Shaping a minibinder against a bacterial endoribonuclease

A leucine juts from a strand of this bacterial endoribonuclease, offering a hydrophobic side chain right beside backbone groups that can pair with another strand. Our starting point is a 92-residue minibinder that wraps around it. None of the binders here has been made or assayed, so every structure and every effect on binding is a prediction.

Target sequence: MEIVNPPGWAKPLGYNNGVKATGTFLAVAGQVGWDKDSKLVGDDFVKQFAQALQNVVDVVKAAGGKAENIVRLAIFIGSKDEYNASLKALGPEYRRIMGKHFPAMTCLQVAGFVEAGAKVEIEGFAVL

Starting binder: MLNLEEYSREELEKIIRLQVKFIKEKSGGKYTPGFVPVGPEVLKAMKEVDPDSINFDNYTDEELRNVILDILDILDSQGEEEEFLKVLKENQ

A model of the two together, with the target as the first chain:
């Protein structure tokens, strides 16, 4: 796996501009913050974020991989204000789930989610 | 390597200010914070404001320690952690 940042560009912090890898491609469907029984883990943004991210990693693990195989995360949030208010709590959860791995990333506010009560949805791509 | 439980609140704040200064100096001021979940006041200092003006009033000591660890993880992912730790030792 190779990190790709164009020379002369600003240094990315907490993400990378590109991740290049060779192997088996795994697409991970968007994960909301629900448990194995498809029940949301509550109405707290940080808990939903952590559960959604863990669900992505668990799909990768089911395919024989690990968090470091993730080349891209796309993070869709319902409220930028809620996300920004949660920043202090998101760091420990990200570190617990992803370790020191910072893939290519997107983070966007969306108008809503199909799953009622969802505050975040995360999809990913991995190369095994 | 750092035992952050041994640091006073004043020392924790100083470490965070030094981390932000170090990032600015090592990049020549040319960097983009993306997913940097260190709290709005620290993130603002990384983007726009001088690290010496960061207001930590809304942070608990545990939250300050988490910010330090989050920034160290970013530095380590870039191969800069050991150099930062030398700078920290020189500023103690």
């Amino acid at each position: 796996m190779e990190i790709v940042n164009p020379p002369g560009w600003a240094k990315p912090l907490g993400y990378n501009n590109g991740v290049k890898a060779t192997g088996t491609f795994l697409a991970v469907a968007g994960q909301v913050g629900w448990d194995k029984d498809s029940k949301l883990v509550g109405d707290d943004f940080v808990k939903q974020f952590a559960q959604a991210l863990q669900n992505v990693v668990d799909v990768v693990k089911a395919a024989g991989g690990k968090a470091e195989n993730i080349v891209r995360l796309a993070i869709f949030i319902g409220s930028k204000d809620e996300y920004n208010a949660s920043l202090k709590a998101l760091g420990p959860e990200y570190r617990r789930i992803m370790g020191k791995h910072f893939p290519a990333m997107t983070c966007l506010q969306v108008a809503g989610f199909v799953e009622a009560g969802a505050k975040v949805e995360i999809e990913g791509f991995a190369v095994l | 390597m750092l035992n952050l439980e041994e640091y006073s609140r004043e020392e924790l704040e100083k470490i965070i200010r030094l981390q932000v200064k170090f990032i600015k100096e090592k990049s020549g001021g040319k960097y983009t914070p993306g997913f940097v979940p260190v709290g709005p006041e620290v993130l603002k200092a990384m983007k726009e404001v001088d690290p010496d003006s960061i207001n930590f009033d809304n942070y608990t000591d545990e939250e300050l320690r988490n910010v330090i660890l989050d920034i160290l993880d970013i530095l380590d992912s870039q191969g800069e952690e050991e150099e930062f730790l030398k700078v920290l030792k020189e500023n103690q």

That leucine is target L13. Binder residues 30 to 34 run alongside it, forming backbone hydrogen bonds with target K11 and L13. In the following loop, binder F35 rests among target F49, Y83, Y94 and M105. The binder's third helix presents E63, D70 and D76 to the target's positively charged K88, R95 and K100. Each variant is built on the best design so far, the incumbent, and compared with it. Mutations always refer to the binder.

What D73N produces, in the prediction, is tighter binding. The aspartate lies against target K100 and F102; asparagine keeps both contacts and adds a hydrogen bond to the backbone of target G99. An amide can donate a hydrogen bond where a carboxylate cannot, and it costs less to shield from water, so a neutral group of the same size may suit this spot. The variant becomes the incumbent.

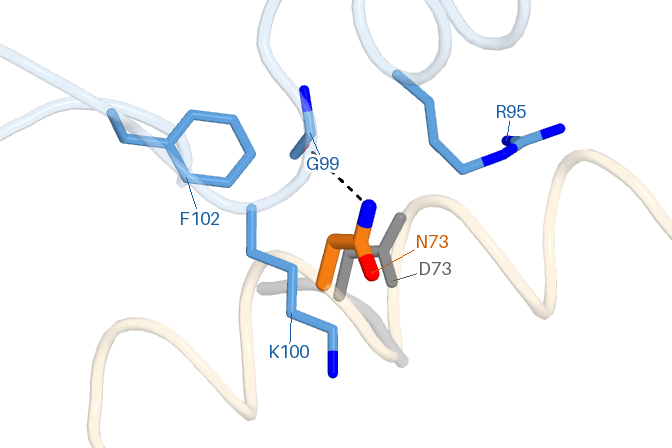
D73N beside target R95, G99, K100 and F102, with the old side chain in gray, the new one in orange and target residues in blue. Only one of the repeated predictions is pictured each time, with dashes for its possible hydrogen bonds; the discussion ignores those that don't recur across predictions.

With Y59Q, predicted binding is diminished. The tyrosine lies against target K88, whereas glutamine only grazes it, and binder F35 and P37 shift their contacts too. A flat ring probably supports the lysine's long carbon chain better than a flexible amide does. Y59 stays.

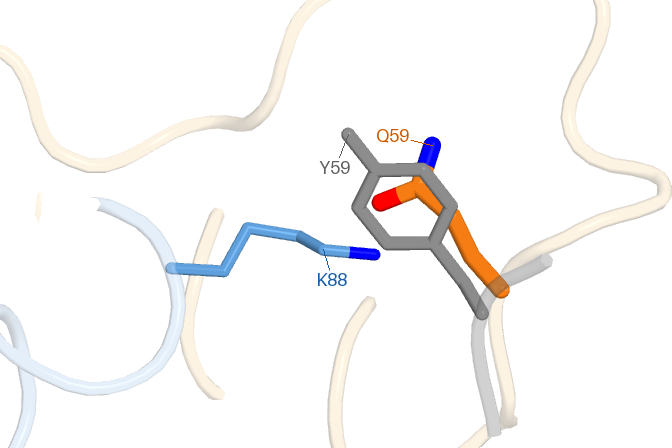
Y59Q with target K88.

Together, V38I and E81Q make computed binding weaker. Valine and isoleucine at 38 both merely brush target L87 and K88, while glutamine at 81 gives up a salt bridge to target K100. The lost charge pair is the likelier cause, though the mutations are not tested apart. Neither is kept.

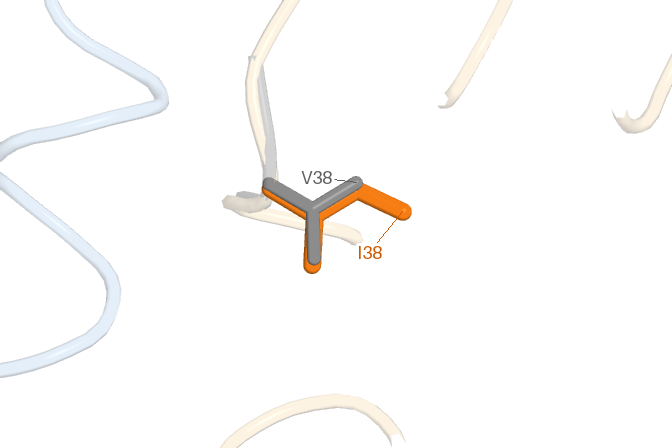
V38I, with no target residue near enough to be drawn.

In this binder, F35I with D70E sharply reduces predicted binding. Isoleucine still touches target M105 and reaches target I75, but loses the phenylalanine's aromatic neighbors. Glutamate at 70 preserves the salt bridge to target R95. Suspicion therefore falls on the short, branched residue at 35, although the pairing prevents a firm assignment. Both are dropped.

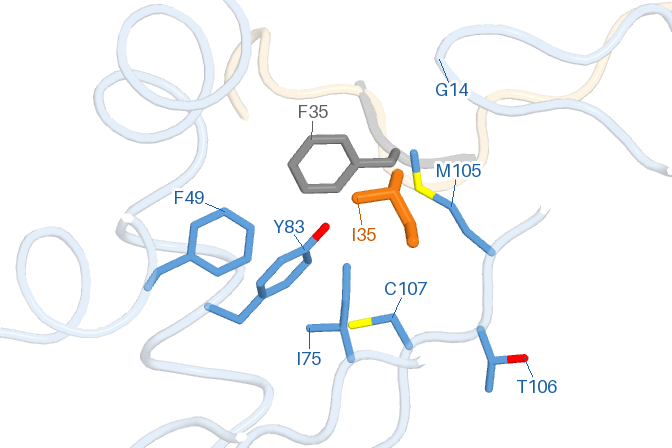
F35I among target F49, I75, Y83 and M105.

Grafting T32S and P33F onto the incumbent improves its modelled grip. Serine keeps the backbone pairing with target K11 and L13 and hydrogen bonds to target Y15, as threonine did in the starting design. Phenylalanine settles against target L13, which proline hardly reached, and binder F35 gains a backbone bond to target G14. Replacing proline may both relax the strand and cover the leucine, but the credit belongs to the pair. Both are carried forward.

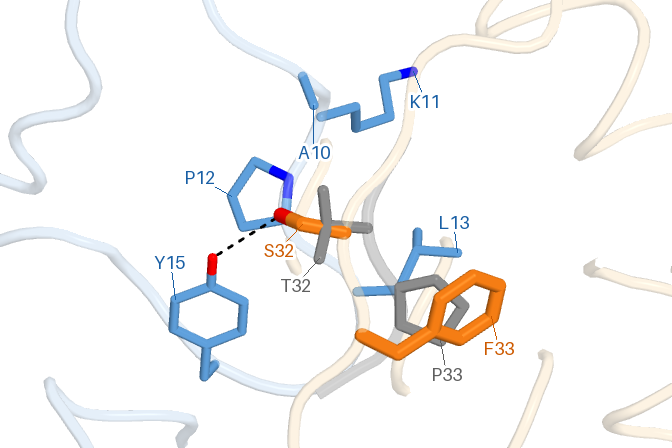
T32S and P33F along target K11, P12, L13 and Y15.

Q78E yields weaker predicted binding. Glutamate gains a salt bridge to target K11 but loses glutamine's hydrogen bond to the backbone of target P12, and the bridge between binder E81 and target K100 also disappears. A backbone carbonyl needs a donor, and an extra charge pair apparently does not make up for losing one. Q78 remains.

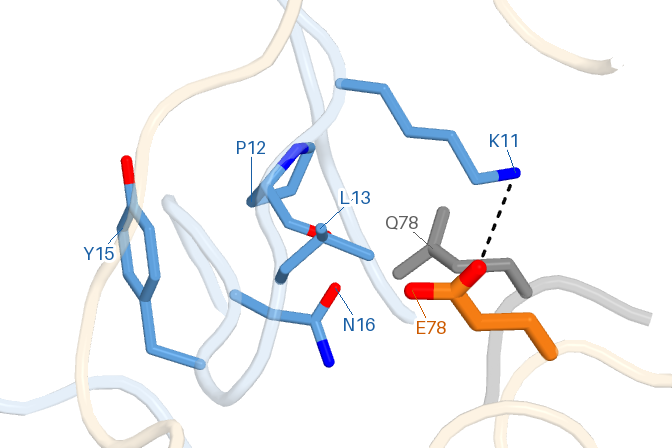
Q78E near target K11, P12 and N16.

For the double mutant S32Y and F33M, computed binding is roughly preserved. Tyrosine leans on target Y15 in place of serine's hydrogen bond, and methionine makes only glancing contact with target L13. The backbone pairing survives, which may be why such different side chains are tolerated. The incumbent is unchanged.

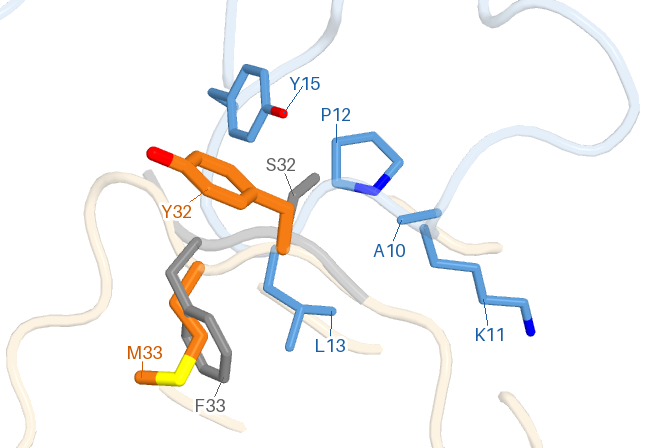
S32Y and F33M along target K11, L13 and Y15.

Y31F and E63R together make predicted binding much weaker. Phenylalanine retains the tyrosine's contacts with target K11 and L13. Arginine, however, replaces a salt bridge to target K88 with a nearby like charge, and the backbone of binder N58 loses its bond to that lysine. Repulsion is the natural suspect, though the missing hydroxyl at 31 is not ruled out. The pair is discarded.

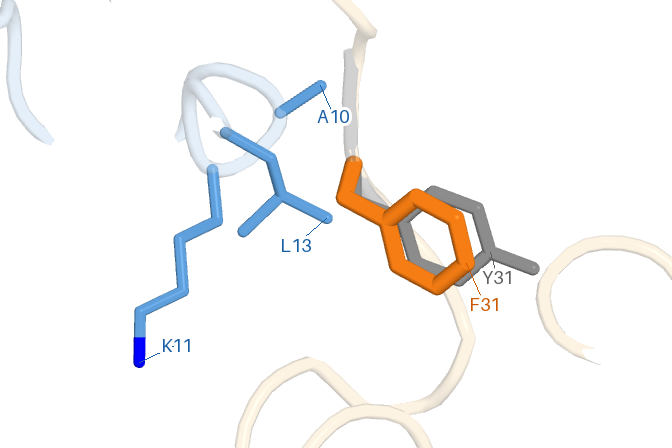
Y31F next to target A10, K11 and L13.

In this binder, combining F35Y with Y59Q greatly reduces modelled binding. Tyrosine at 35 abandons the phenylalanine's contacts with target G14, L90, Y94 and M105, moving to target Y15 and C107 and bonding through its backbone to target Y83. Glutamine at 59 has no stable partner. Y59Q alone was a smaller setback on an earlier incumbent, suggesting that the hydroxyl at 35 adds a penalty in this hydrophobic pocket. Neither is adopted.

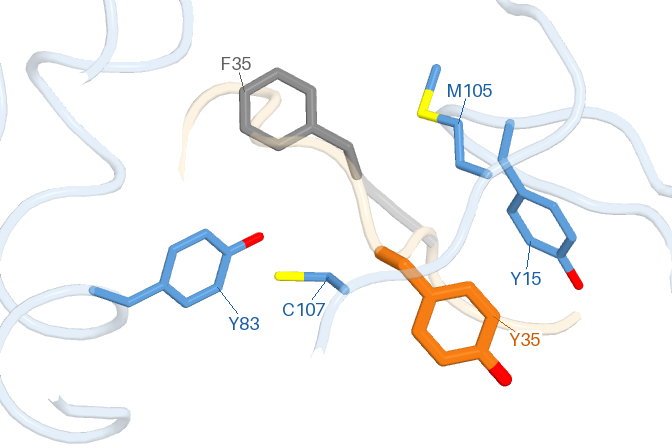
F35Y with target Y15, Y83, M105 and C107, the old binder superimposed on the new pose.

Introducing F33M alone leaves the incumbent's predicted grip about the same. Methionine covers target L13 as phenylalanine does, so an aromatic ring seems unnecessary here. Binder F35 picks up target F49 and Y83 with no evident benefit, a reminder that added contacts need not mean a better design. F33 is retained.

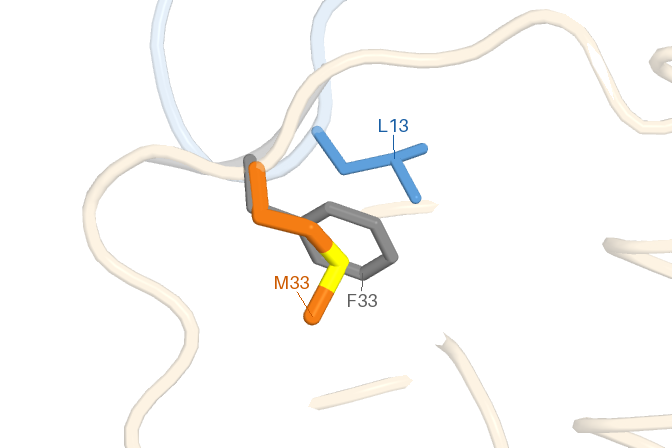
F33M against target L13.

What N73Q produces is weaker computed binding. In the incumbent, asparagine touches target K100 and F102 but no longer shows the bond to target G99. Glutamine forms that bond and reaches target R95, yet leaves F102, while binder I74, D76 and E81 each lose a contact. The G99 bond thus cannot by itself explain the preference for asparagine; a short, neutral side chain may simply fit better. N73 stays.

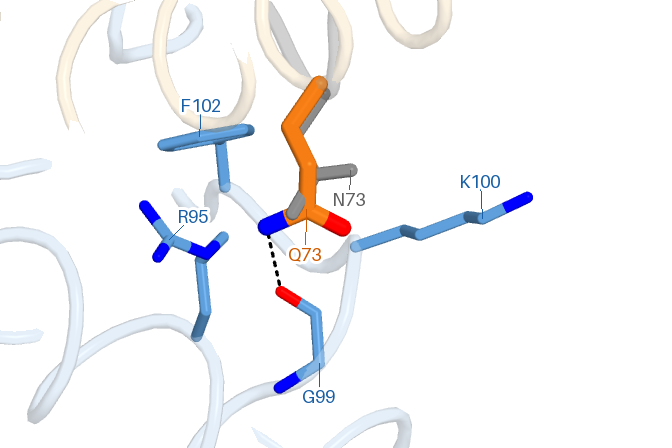
N73Q among target R95, G99, K100 and F102.

With S77M, predicted binding is essentially preserved. Serine touches target F102, and methionine extends to target L13 as well. Meanwhile binder I74 loses F102 and binder D76 loses target K100, so the larger residue may only redistribute the packing. It is not carried forward.

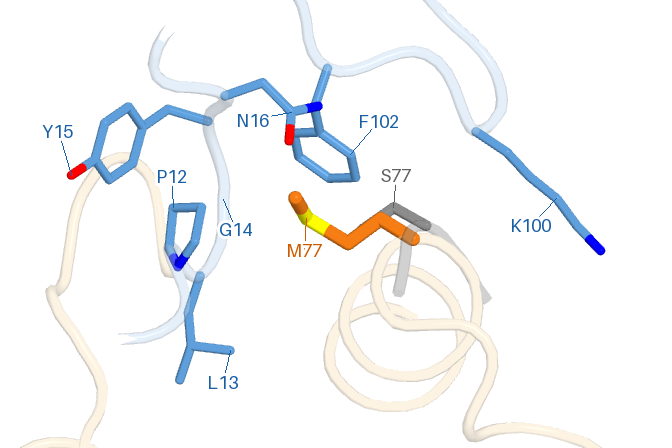
S77M near target L13, G14, K100 and F102.

D76H makes modelled binding little different. Both side chains lie against target K100, and in this incumbent the aspartate forms no salt bridge, so there may be little to lose by removing its charge. New hydrogen bonds from binder S77 and Q78 to target N16 bring no clear advantage. D76 remains.

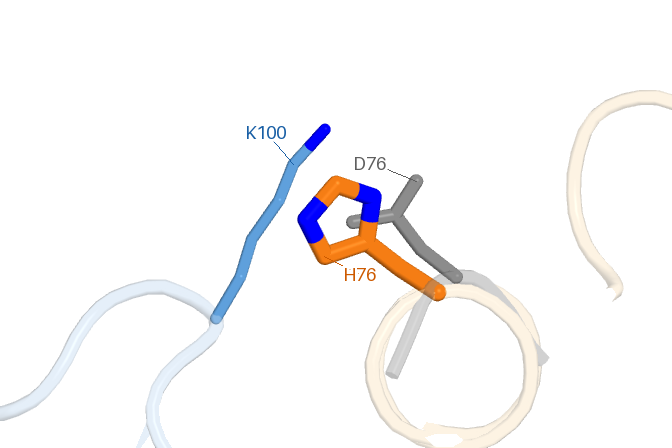
D76H beside target K100.

In this binder, Y31V with V49G boosts predicted binding. Valine at 31 keeps contact with target L13 but releases target K11, which binder S27 now touches. Position 49 has no lasting contact with the target before or after. The contacts do not explain the gain, and neither mutation can claim it alone. This variant becomes the incumbent.

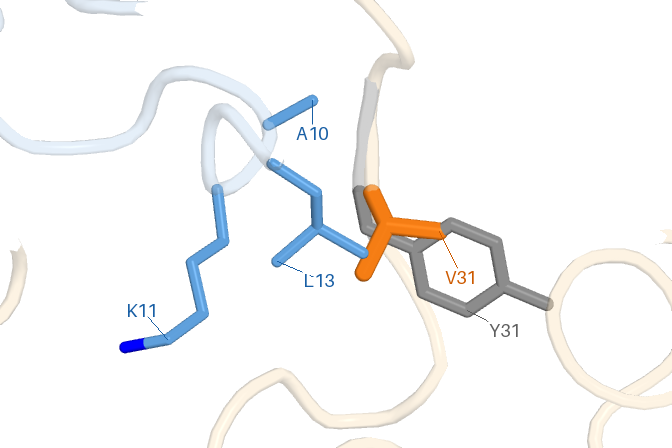
Y31V next to target A10, K11 and L13.

Grafting V31E onto it leaves the computed grip much as it was. Glutamate touches target L13 as valine does, presumably through its carbon atoms, and forms no salt bridge with nearby target K11. The position appears to accept quite different chemistry. V31 is kept.

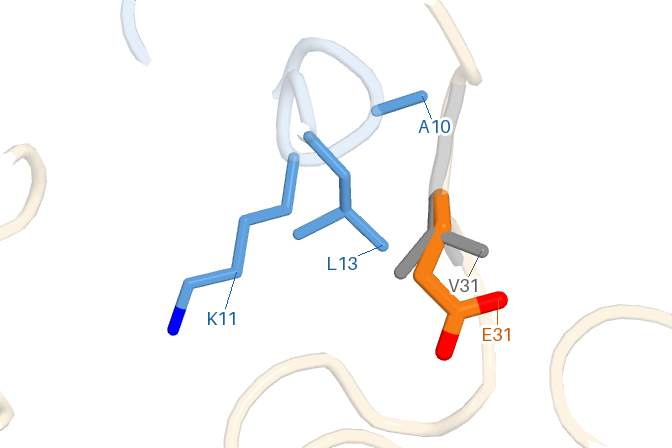
V31E next to target A10, K11 and L13.

V36W results in weaker predicted binding. Tryptophan contacts target L13 just as valine does, but its neighbor, binder F35, loses the backbone bond to target G14. The bulky ring may push the loop out of position without finding a new partner of its own. V36 stays.

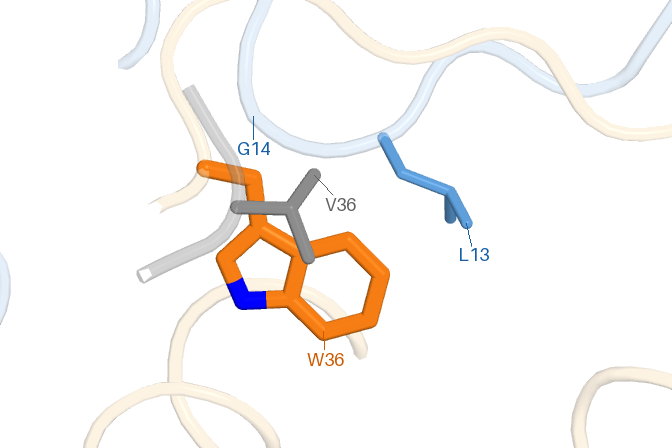
V36W near target L13 and G14.

For S32T with F35V, modelled binding is greatly diminished. Threonine keeps all of serine's hydrogen bonds and also leans on target Y15. Valine loses the backbone bond to target G14 and the packing with target L87, L90 and Y94, touching only target M105. The resemblance to the isoleucine variant points to an underfilled pocket, although this too is a double mutation. Both are rejected.

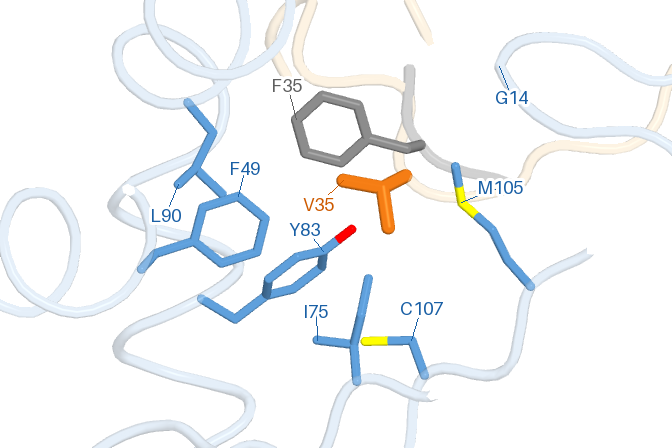
F35V with target G14, F49, Y83, L90 and M105.

F35M makes predicted binding weaker. Methionine preserves the bond to target G14 and touches target F49, Y83, Y94 and M105, but lacks the phenylalanine's contacts with target L87 and L90; binder P37 also loses L87. As the only change at 35 made alone, it is the cleanest evidence that the pocket prefers a rigid, nonpolar ring to a flexible chain. F35 remains.

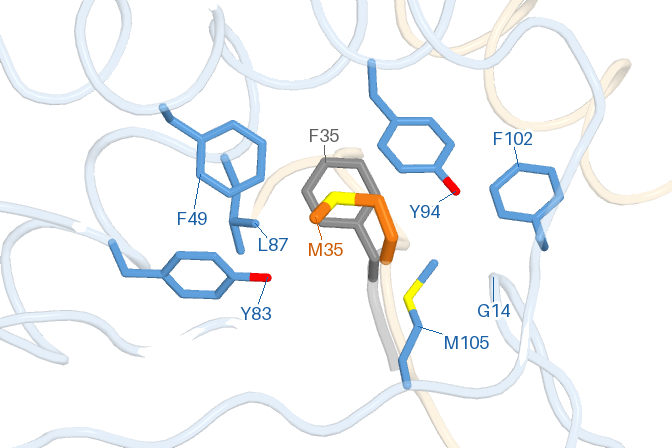
F35M among target F49, Y83, L87, Y94 and M105.

In this binder, E63Y with D70M severely reduces computed binding. Tyrosine still touches target K88 and bonds to its backbone, and methionine lies against target G91 and F102, but the salt bridges to target K88 and R95 are both gone. New packing seems a poor substitute for these charge pairs, though their separate contributions are unknown. Neither mutation is kept.

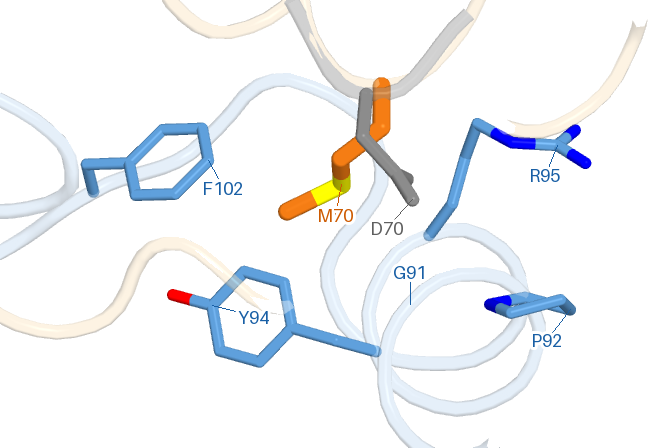
D70M near target G91, R95 and F102.

The best design overall carries Y31V, T32S, P33F, V49G and D73N. It is predicted to bind far better than the starting design, and its modelled interface is a confident one.

Final binder: MLNLEEYSREELEKIIRLQVKFIKEKSGGKVSFGFVPVGPEVLKAMKEGDPDSINFDNYTDEELRNVILDILNILDSQGEEEEFLKVLKENQ

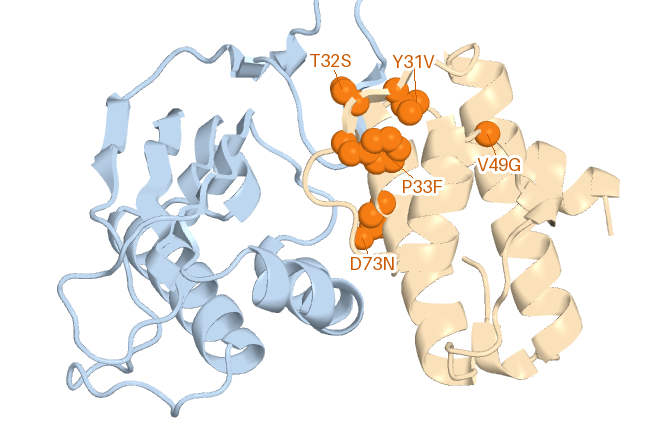
The final complex, with the target in pale blue, the binder in pale orange and side chains that differ from the start as orange spheres.

For this target, the predictions favor a binder strand that pairs with the backbone from target K11 to G14, with packing around target L13. Side chains at binder positions 31 to 33 have some freedom: valine or glutamate serves at 31, and phenylalanine or methionine at 33. Binder position 35 is far more demanding. Phenylalanine, set against target L87, L90 and Y94, is preferred to methionine, and variants carrying isoleucine, valine or tyrosine there fare much worse. Next door at 36, compact valine is favored over tryptophan.

Toward the target's basic residues, the models favor acids at binder positions 63 and 70, facing target K88 and R95, and probably at 81, facing target K100, though all three were changed only in pairs. They also favor tyrosine at binder 59 against target K88, a short neutral amide at 73 beside target F102, and a hydrogen bond donor at 78 for the backbone of target P12. Avoid placing a positive charge opposite target K88, trading established salt bridges for packing, or assuming that every position near a target lysine wants an acid.